# Nanobody design against a RelE/ParE family toxin

The target is a type II toxin-antitoxin system RelE/ParE family toxin from Aurantimonas.

Target sequence: MPLDVRFDPHAERDLDAIGEFIAKDSPANAVRFLDRVEGFCQKLAEFPEKGRARPDIAPGIRSYSFELRVQVAYRVEDDHLVILRILYAGQRYEDTPD

Starting nanobody, numbered sequentially: QVKLEESGGGLVQAGRSLRLSCAASEHFSNFRYMGWFRQAPGKERESVAVIFISGNFISYADSVKGRFTISRDNAKKTLYLQMNSLKPEDTAVYYCAANGKSGVNTLSWGQGTQVTVSS

The predicted pose of the binder on its target:
């Protein structure tokens, strides 16, 4: 019954940037981080209501903290979980570039 | 989708060298990272060497540092693993893997190539 997970292009670029940031110090840690993000997104697709509603950003947007330094912003669309942004180390959704 | 094909495995005496190749069906710019993994009988698959394509950041498992070298040829879409000073404990099926940029973890695997190191 899990929703199918899709990534907005902005979220894909977020992952690329975070992965590279970690990899410059430890490629092994970057691989493990990417694996954990995938597992988290799959679990979120099973229980999409667990995230905090963010009507301050826009209707339908939710966010969920993943580990201490990561926030995942997402929206449910029909039968998909759409990952909108992945925010690292205190980045805020409102401050992310378009 | 992404197709990965390993080659270069075989039977080799301890102390000798082998070079593995992995031909990819896509340009490496489509991947976040690529790597070599291995699985010995009765053991879990383990990471051997990983390269992050952007920035060219490389990591090795402790058991192979100083002996194995990962490298790539972007024009040939080929990833290499130079394995020097081979030991019997390096005996395993070696797999090439690539993590795509589309989606979180579109990890694609080759079929594997057997490396057997005799003492």
């Amino acid at each position: 019954m899990p929703l199918d997970v899709r990534f907005d292009p902005h979220a894909e670029r977020d992952l690329d940037a975070i992965g590279e940031f970690i990899a410059k110090d430890s490629p092994a840690n970057a691989v493990r981080f990417l694996d954990r993000v995938e597992g988290f997104c799959q679990k979120l697709a099973e229980f999409p209501e667990k995230g905090r509603a963010r009507p301050d950003i826009a209707p339908g947007i939710r966010s969920y903290s993943f580990e201490l330094r990561v926030q995942v912003a997402y929206r449910v669309e029909d039968d998909h979980l759409v990952i909108l942004r992945i925010l690292y180390a205190g980045q805020r959704y409102e401050d992310t570039p378009d | 989708q992404v197709k990965l094909e390993e080659s270069g495995g075989g039977l080799v005496q301890a102390g000798r060298s082998l070079r593995l190749s992995c031909a990819a069906s896509e340009h490496f710019s489509n991947f976040r990272y690529m790597g070599w993994f291995r699985q010995a009988p009765g053991k879990e698959r383990e990471s051997v060497a990983v390269i992050f394509i952007s920035g060219n950041f490389i990591s090795y498992a402790d058991s192979v540092k100083g002996r194995f070298t990962i490298s790539r040829d972007n024009a040939k879409k080929t990833l290499y693993l130079q394995m020097n000073s081979l030991k019997p404990e390096d005996t395993a099926v070696y797999y090439c893997a690539a993590n795509g940029k589309s989606g979180v973890n579109t990890l694609s695997w080759g079929q594997g190539t057997q490396v057997t190191v005799s003492s």

All structures and binding effects here are predictions, not measurements.

## The loops facing the target's acidic residues

Variant p.Arg32Lys/p.Asn105Asp ranks far below the starting nanobody, which remains the working design. Originally, CDR1 Arg32 forms a salt bridge with target Asp16 and lies against Leu15 and Leu34, while CDR3 Asn105 meets target Glu38. The variant cannot be placed reliably. Lysine offers fewer hydrogen bonds than arginine and aspartate may repel Glu38, so either could be responsible.

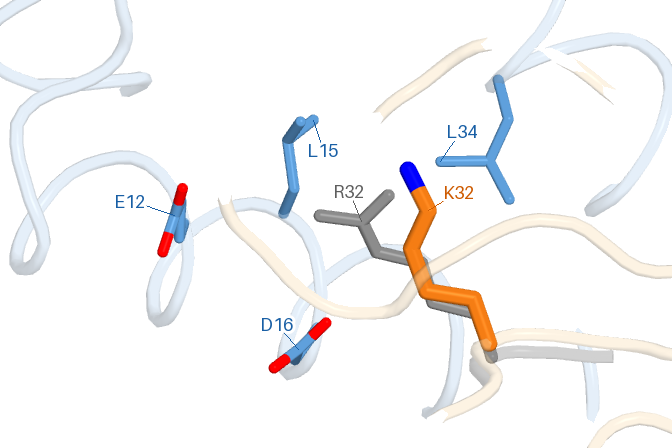
The p.Arg32Lys mutation, overlaid on the earlier pose near target Glu12, Leu15, Asp16 and Leu34, with the old side chain gray, the new one orange and target residues blue. These views use one predicted model apiece and draw its polar contacts as dashes; the text counts only contacts that most of the models share.

With p.Gly55Tyr/p.Ser102Ile, computed binding drops sharply. CDR2 Gly55 only grazes target Glu20, and CDR3 Ser102 grazes Glu12. No dependable binding mode emerges, perhaps because bulky, less polar groups fit poorly beside these acids.

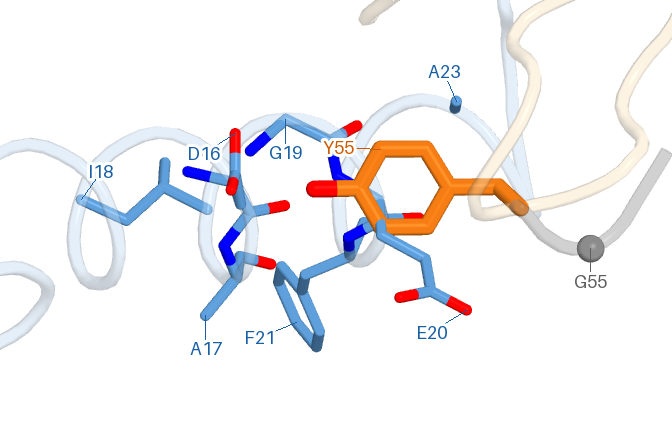
The p.Gly55Tyr mutation, overlaid on the earlier pose beside target residues Asp16 to Ala23.

## CDR2 around target Pro27 and Ala23

The single mutation p.Ser59Lys is strongly disfavored by the calculation. CDR2 Ser59 rests against target Pro27, and with lysine the model finds no trustworthy arrangement. A long, charged chain may be hard to accommodate against the proline ring.

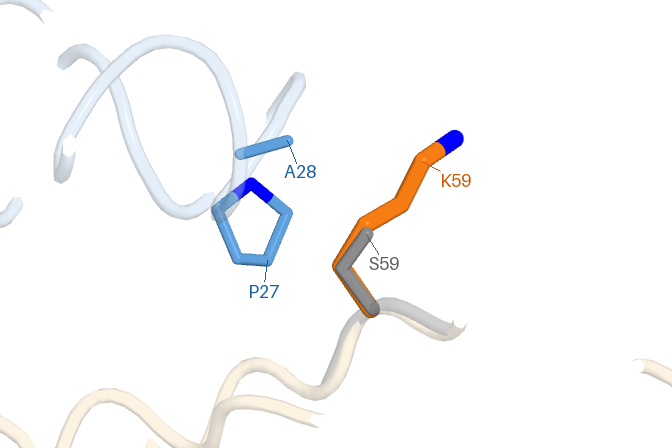
The p.Ser59Lys mutation, overlaid on the earlier pose near target Pro27 and Ala28.

At the same position, p.Ser59Tyr ranks lower than the working design. Aromatic rings often stack well on proline, yet replacing serine's contact with target Pro27 leaves the placement uncertain. This suggests that size matters here even without charge.

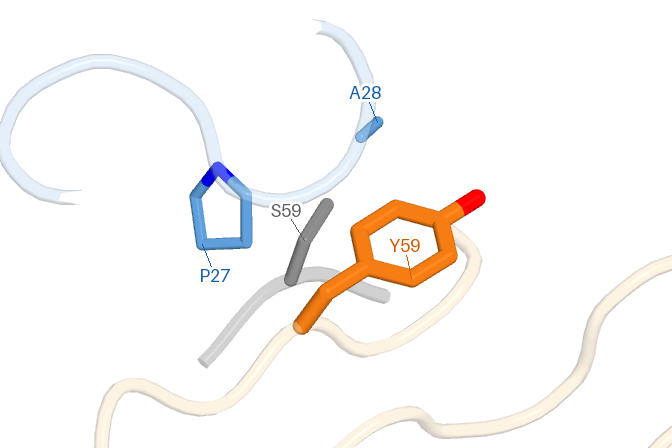
The p.Ser59Tyr mutation beside target Pro27 and Ala28.

Variant p.Gly55Lys/p.Ser59Trp brings a large predicted loss. Lysine could in principle pair with target Glu20, and tryptophan could cover Pro27, but no credible complex forms. Both replace small residues, so crowding at either site is plausible.

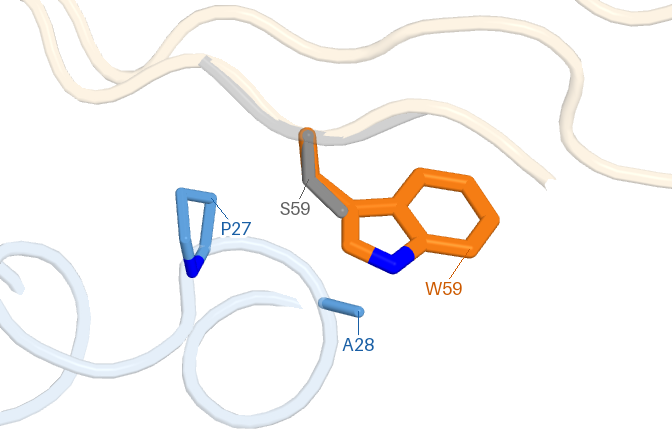
The p.Ser59Trp mutation, overlaid on the earlier pose near target Pro27 and Ala28.

For p.Ser59Arg/p.Val104Leu, the modelled interaction gets much weaker. CDR3 Val104 normally sits against target Phe7 and Glu38, and the variant's position is too uncertain to show what leucine does there. Enlarging binder residue 59 could account for the loss on its own.

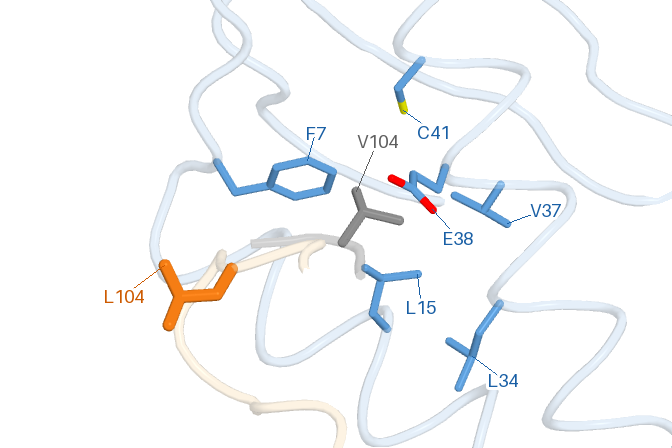
The p.Val104Leu mutation, overlaid on the earlier pose near target Phe7, Leu34 and Glu38.

Computed binding goes down with p.Phe52His/p.Phe57Tyr. CDR2 Phe52 covers a nonpolar patch on the target's helices, made of Ala23, Pro27, Ala30, Val31 and Leu34. Histidine gives this up for a hydrogen bond to target Glu20. Binder Tyr57 keeps phenylalanine's contacts with target Ala23 and Lys24 and adds Pro27, while binder Tyr33 picks up target Ala23, Ala30 and the Gly19 backbone. These additions probably cannot replace the buried phenyl ring, though neither mutation is tested alone.

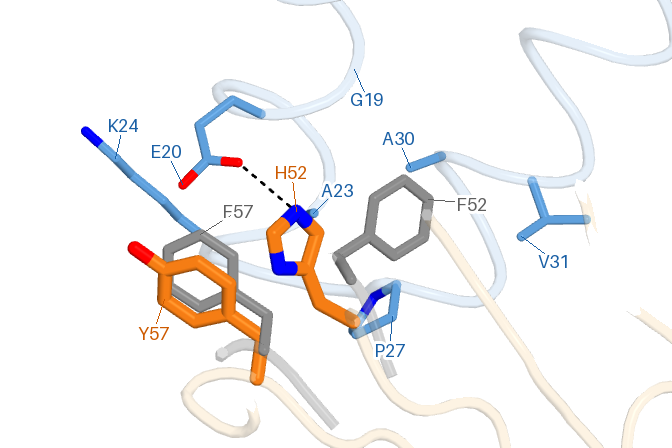
The p.Phe52His/p.Phe57Tyr mutations among target Glu20, Ala23, Lys24, Pro27 and Ala30.

## Contacts along the target's Glu12 to Lys24 helix

Variant p.Ser54Ala/p.Lys101Arg ranks higher and becomes the working design. In CDR2, alanine loses serine's hydrogen bond to target Glu20 and has no persistent contact. In CDR3, Lys101 merely lies against target Asp16, whereas arginine forms a salt bridge with it. The guanidinium group suits a carboxylate and is a plausible source of the gain, but the two mutations are not separated.

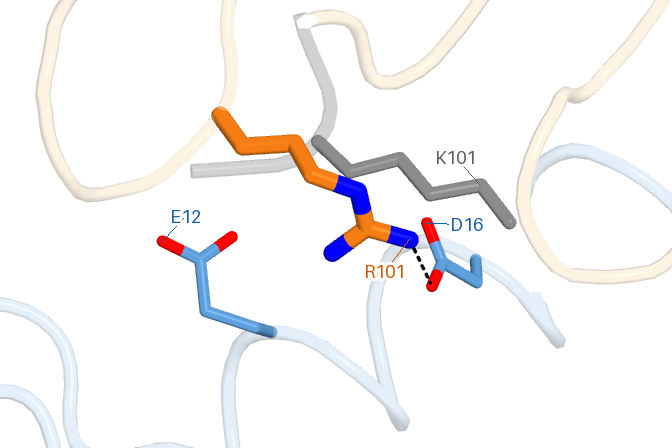
The p.Lys101Arg mutation near target Glu12 and Asp16.

The calculation heavily disfavors p.Phe52Pro/p.Phe57Met. In the working design, binder Phe52 touches target Gly19, Glu20, Ala23, Ala30 and Leu34, and Phe57 touches Glu20, Ala23 and Lys24. Without the two rings, no reliable complex is found. Lost hydrophobic surface is a likely cause, and proline may also distort CDR2.

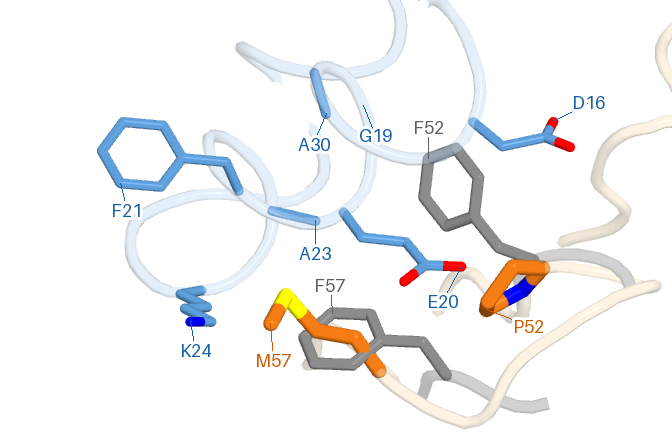
The p.Phe52Pro/p.Phe57Met mutations, overlaid on the earlier pose near target Gly19, Glu20, Ala23 and Lys24.

## CDR3 at the target's strand, and CDR2 at Pro27

Mutation p.Gly103Thr leaves computed binding about unchanged and is not kept. CDR3 Gly103 only brushes target Glu38, and threonine finds no lasting partner. Binder Arg32 also loses a salt bridge to target Glu12, apparently at little cost.

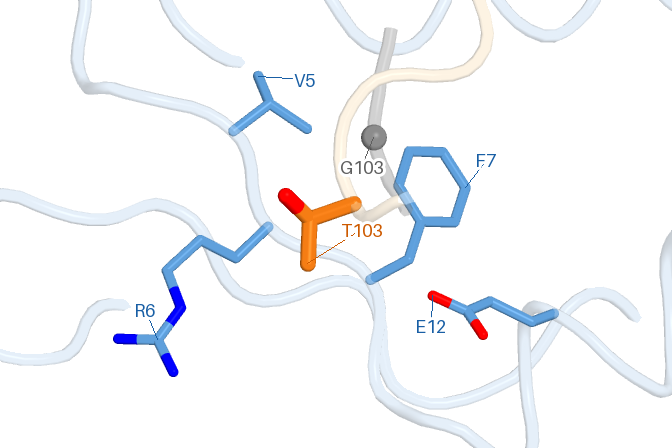
The p.Gly103Thr mutation near target Val5, Arg6, Phe7 and Glu12.

Variant p.Val104Ile ranks about level with the working design and is set aside. Isoleucine keeps valine's branched shape and its contacts with target Phe7 and Glu38, so the extra carbon seems to add little. Binder Arg101 gains close contact with target Asp16, while Arg32 loses its bridge to target Glu12.

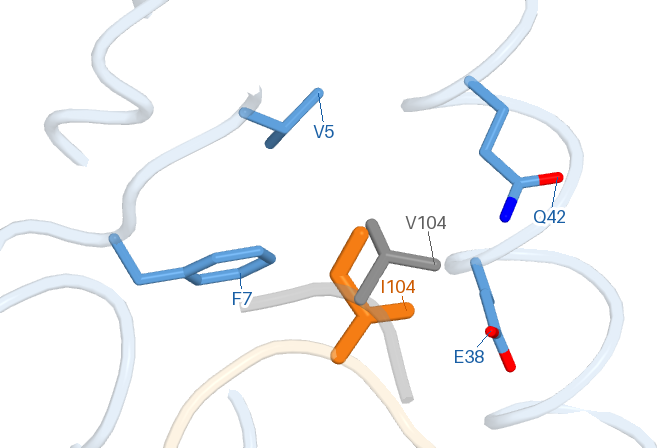
The p.Val104Ile mutation among target Val5, Phe7, Glu38 and Gln42.

A large predicted loss follows p.Ser59Arg/p.Gly100Ala. Arg59 extends serine's contact with target Pro27 to Ala23 and Lys24, and binder Arg101 gains a salt bridge to target Glu12. CDR3 residue 100 has no steady contact in either form. The added contacts do not explain the loss. Arginine may be uncomfortable beside the positive Lys24, or alanine may restrict a loop that needs glycine.

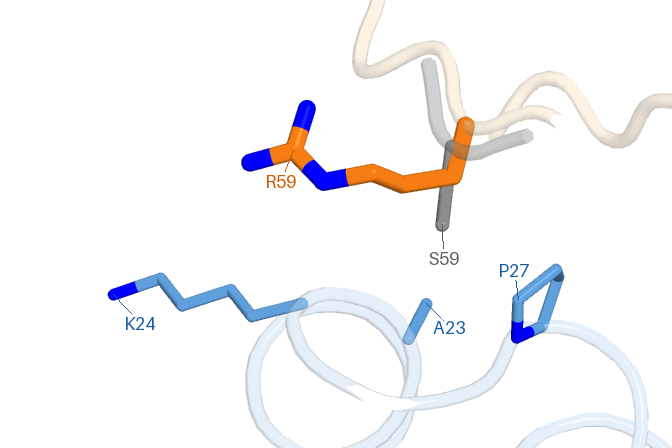
The p.Ser59Arg mutation beside target Ala23, Lys24 and Pro27.

With p.Gly103Thr/p.Val104Thr, the modelled interaction stays much the same, and the working design stands. Thr103 forms a backbone-to-backbone hydrogen bond with Phe7 in the target's strand, but the more polar Thr104 only skims target Val5, Phe7 and Glu38. Binder Arg32 and Arg101 add contact with target Asp16, and binder Val50 with target Val31. These gains may offset the looser fit at 104.

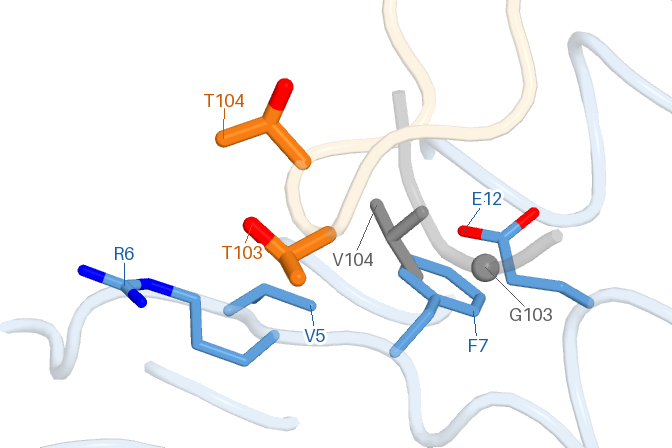
The p.Gly103Thr/p.Val104Thr mutations near target Val5, Phe7 and Glu12, with the old binder overlaid on the new pose.

Applied to the current working design, p.Ser59Tyr ranks far lower. Where serine sits against target Pro27, tyrosine again leaves the complex unresolved, consistent with limited room at this position.

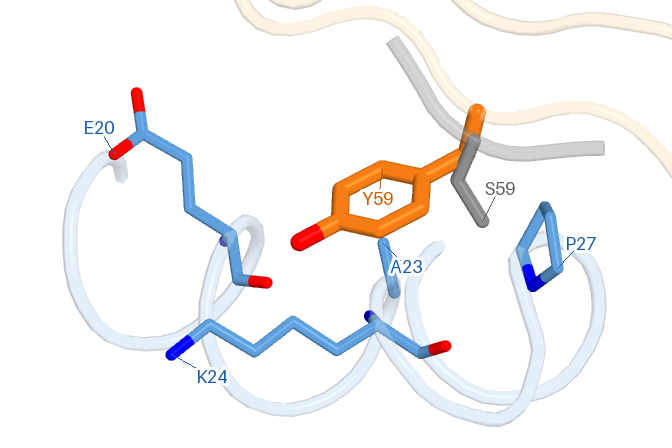
The p.Ser59Tyr mutation near target Glu20, Ala23, Lys24 and Pro27.

## The loops around target Glu38 and Val5

Mutation p.Asn99Lys gives a predicted gain and joins the working design. CDR3 Asn99 has no regular target contact, whereas lysine forms a salt bridge with target Glu38. Its length and positive charge probably let it reach an acid that asparagine leaves unpaired. Binder Ala54 also settles against target Asp16.

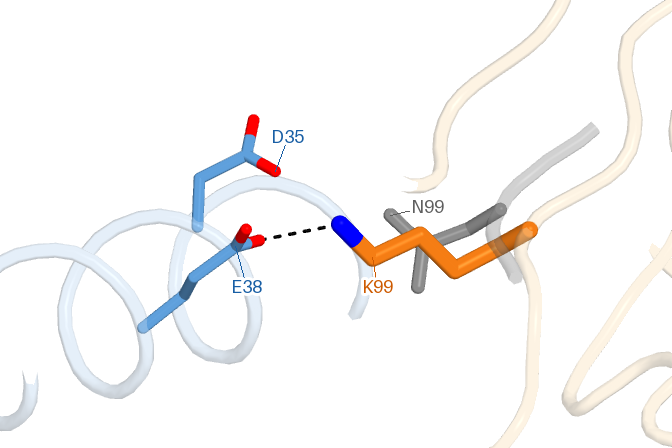
The p.Asn99Lys mutation near target Asp35 and Glu38.

Computed binding falls steeply with p.Arg32Lys/p.Thr106Leu. Binder Arg32 bridges to target Asp16, hydrogen-bonds to the Glu12 backbone and lies against Leu15 and Leu34, while CDR3 Thr106 scarcely reaches target Glu38. The variant cannot be positioned with confidence. Lysine may be unable to serve all of arginine's partners, although it is never tested alone.

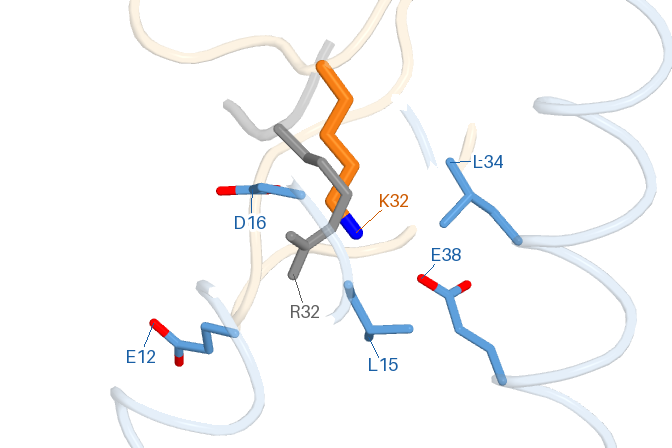
The p.Arg32Lys mutation, overlaid on the earlier pose near target Glu12, Leu15, Asp16 and Leu34.

Variant p.Ile58Lys/p.Gly103Thr is favored by the calculation and becomes the working design. CDR2 residue 58 has no stable target contact before or after. Gly103 only grazes target Val5 and Phe7, whereas threonine hydrogen-bonds to the Val5 backbone. Binder Ser102 gains a backbone-to-backbone bond with target Phe7, Val104 gains contact with that residue, and Arg32 loses contact with target Leu34. CDR3 thus appears better seated along the strand. However, p.Gly103Thr alone is neutral in an earlier design, so the gain may depend on binder Lys58 or Lys99.

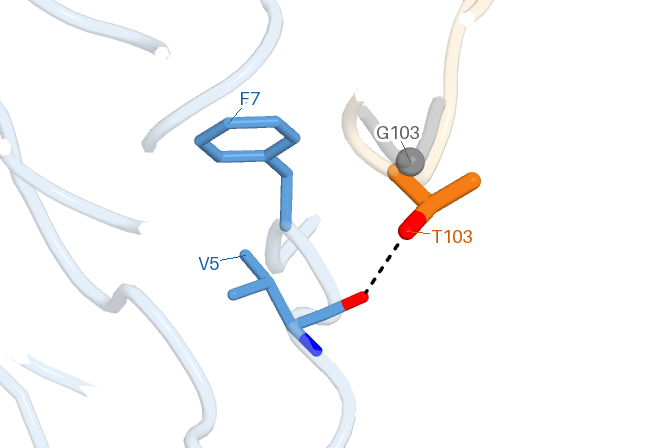
The p.Gly103Thr mutation beside target Val5 and Phe7.

## The whole interface

The best design carries p.Ser54Ala/p.Ile58Lys/p.Asn99Lys/p.Lys101Arg/p.Gly103Thr. It ranks far above the start, and its interface is predicted with confidence.

Final nanobody: QVKLEESGGGLVQAGRSLRLSCAASEHFSNFRYMGWFRQAPGKERESVAVIFIAGNFKSYADSVKGRFTISRDNAKKTLYLQMNSLKPEDTAVYYCAAKGRSTVNTLSWGQGTQVTVSS

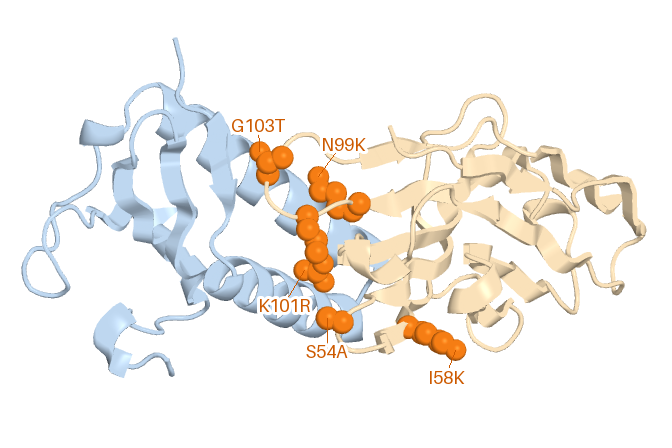
The final complex, with the target pale blue, the binder pale orange and side chains that differ from the start as orange spheres.

The predictions favor positive side chains facing the target's acids: binder Arg32 at Glu12 and Asp16, Arg101 at Asp16, and Lys99 at Glu38. They also favor aromatic cover for the target's helices, with binder Phe52 over Ala23, Ala30 and Leu34, Phe57 over Ala23 and Lys24, and Tyr33 over Val31 and Leu34. Along the target's Val5 to Phe7 strand, the preferred design makes backbone hydrogen bonds through binder Ser102 and Thr103, with a compact branched residue at 104.

The clearest thing to avoid is enlarging binder Ser59 against target Pro27, since every such variant ranks lower. Variants that replace binder Arg32 or Phe52, or add bulk at Gly55, are also disfavored, though each carries a second mutation that may share the cost.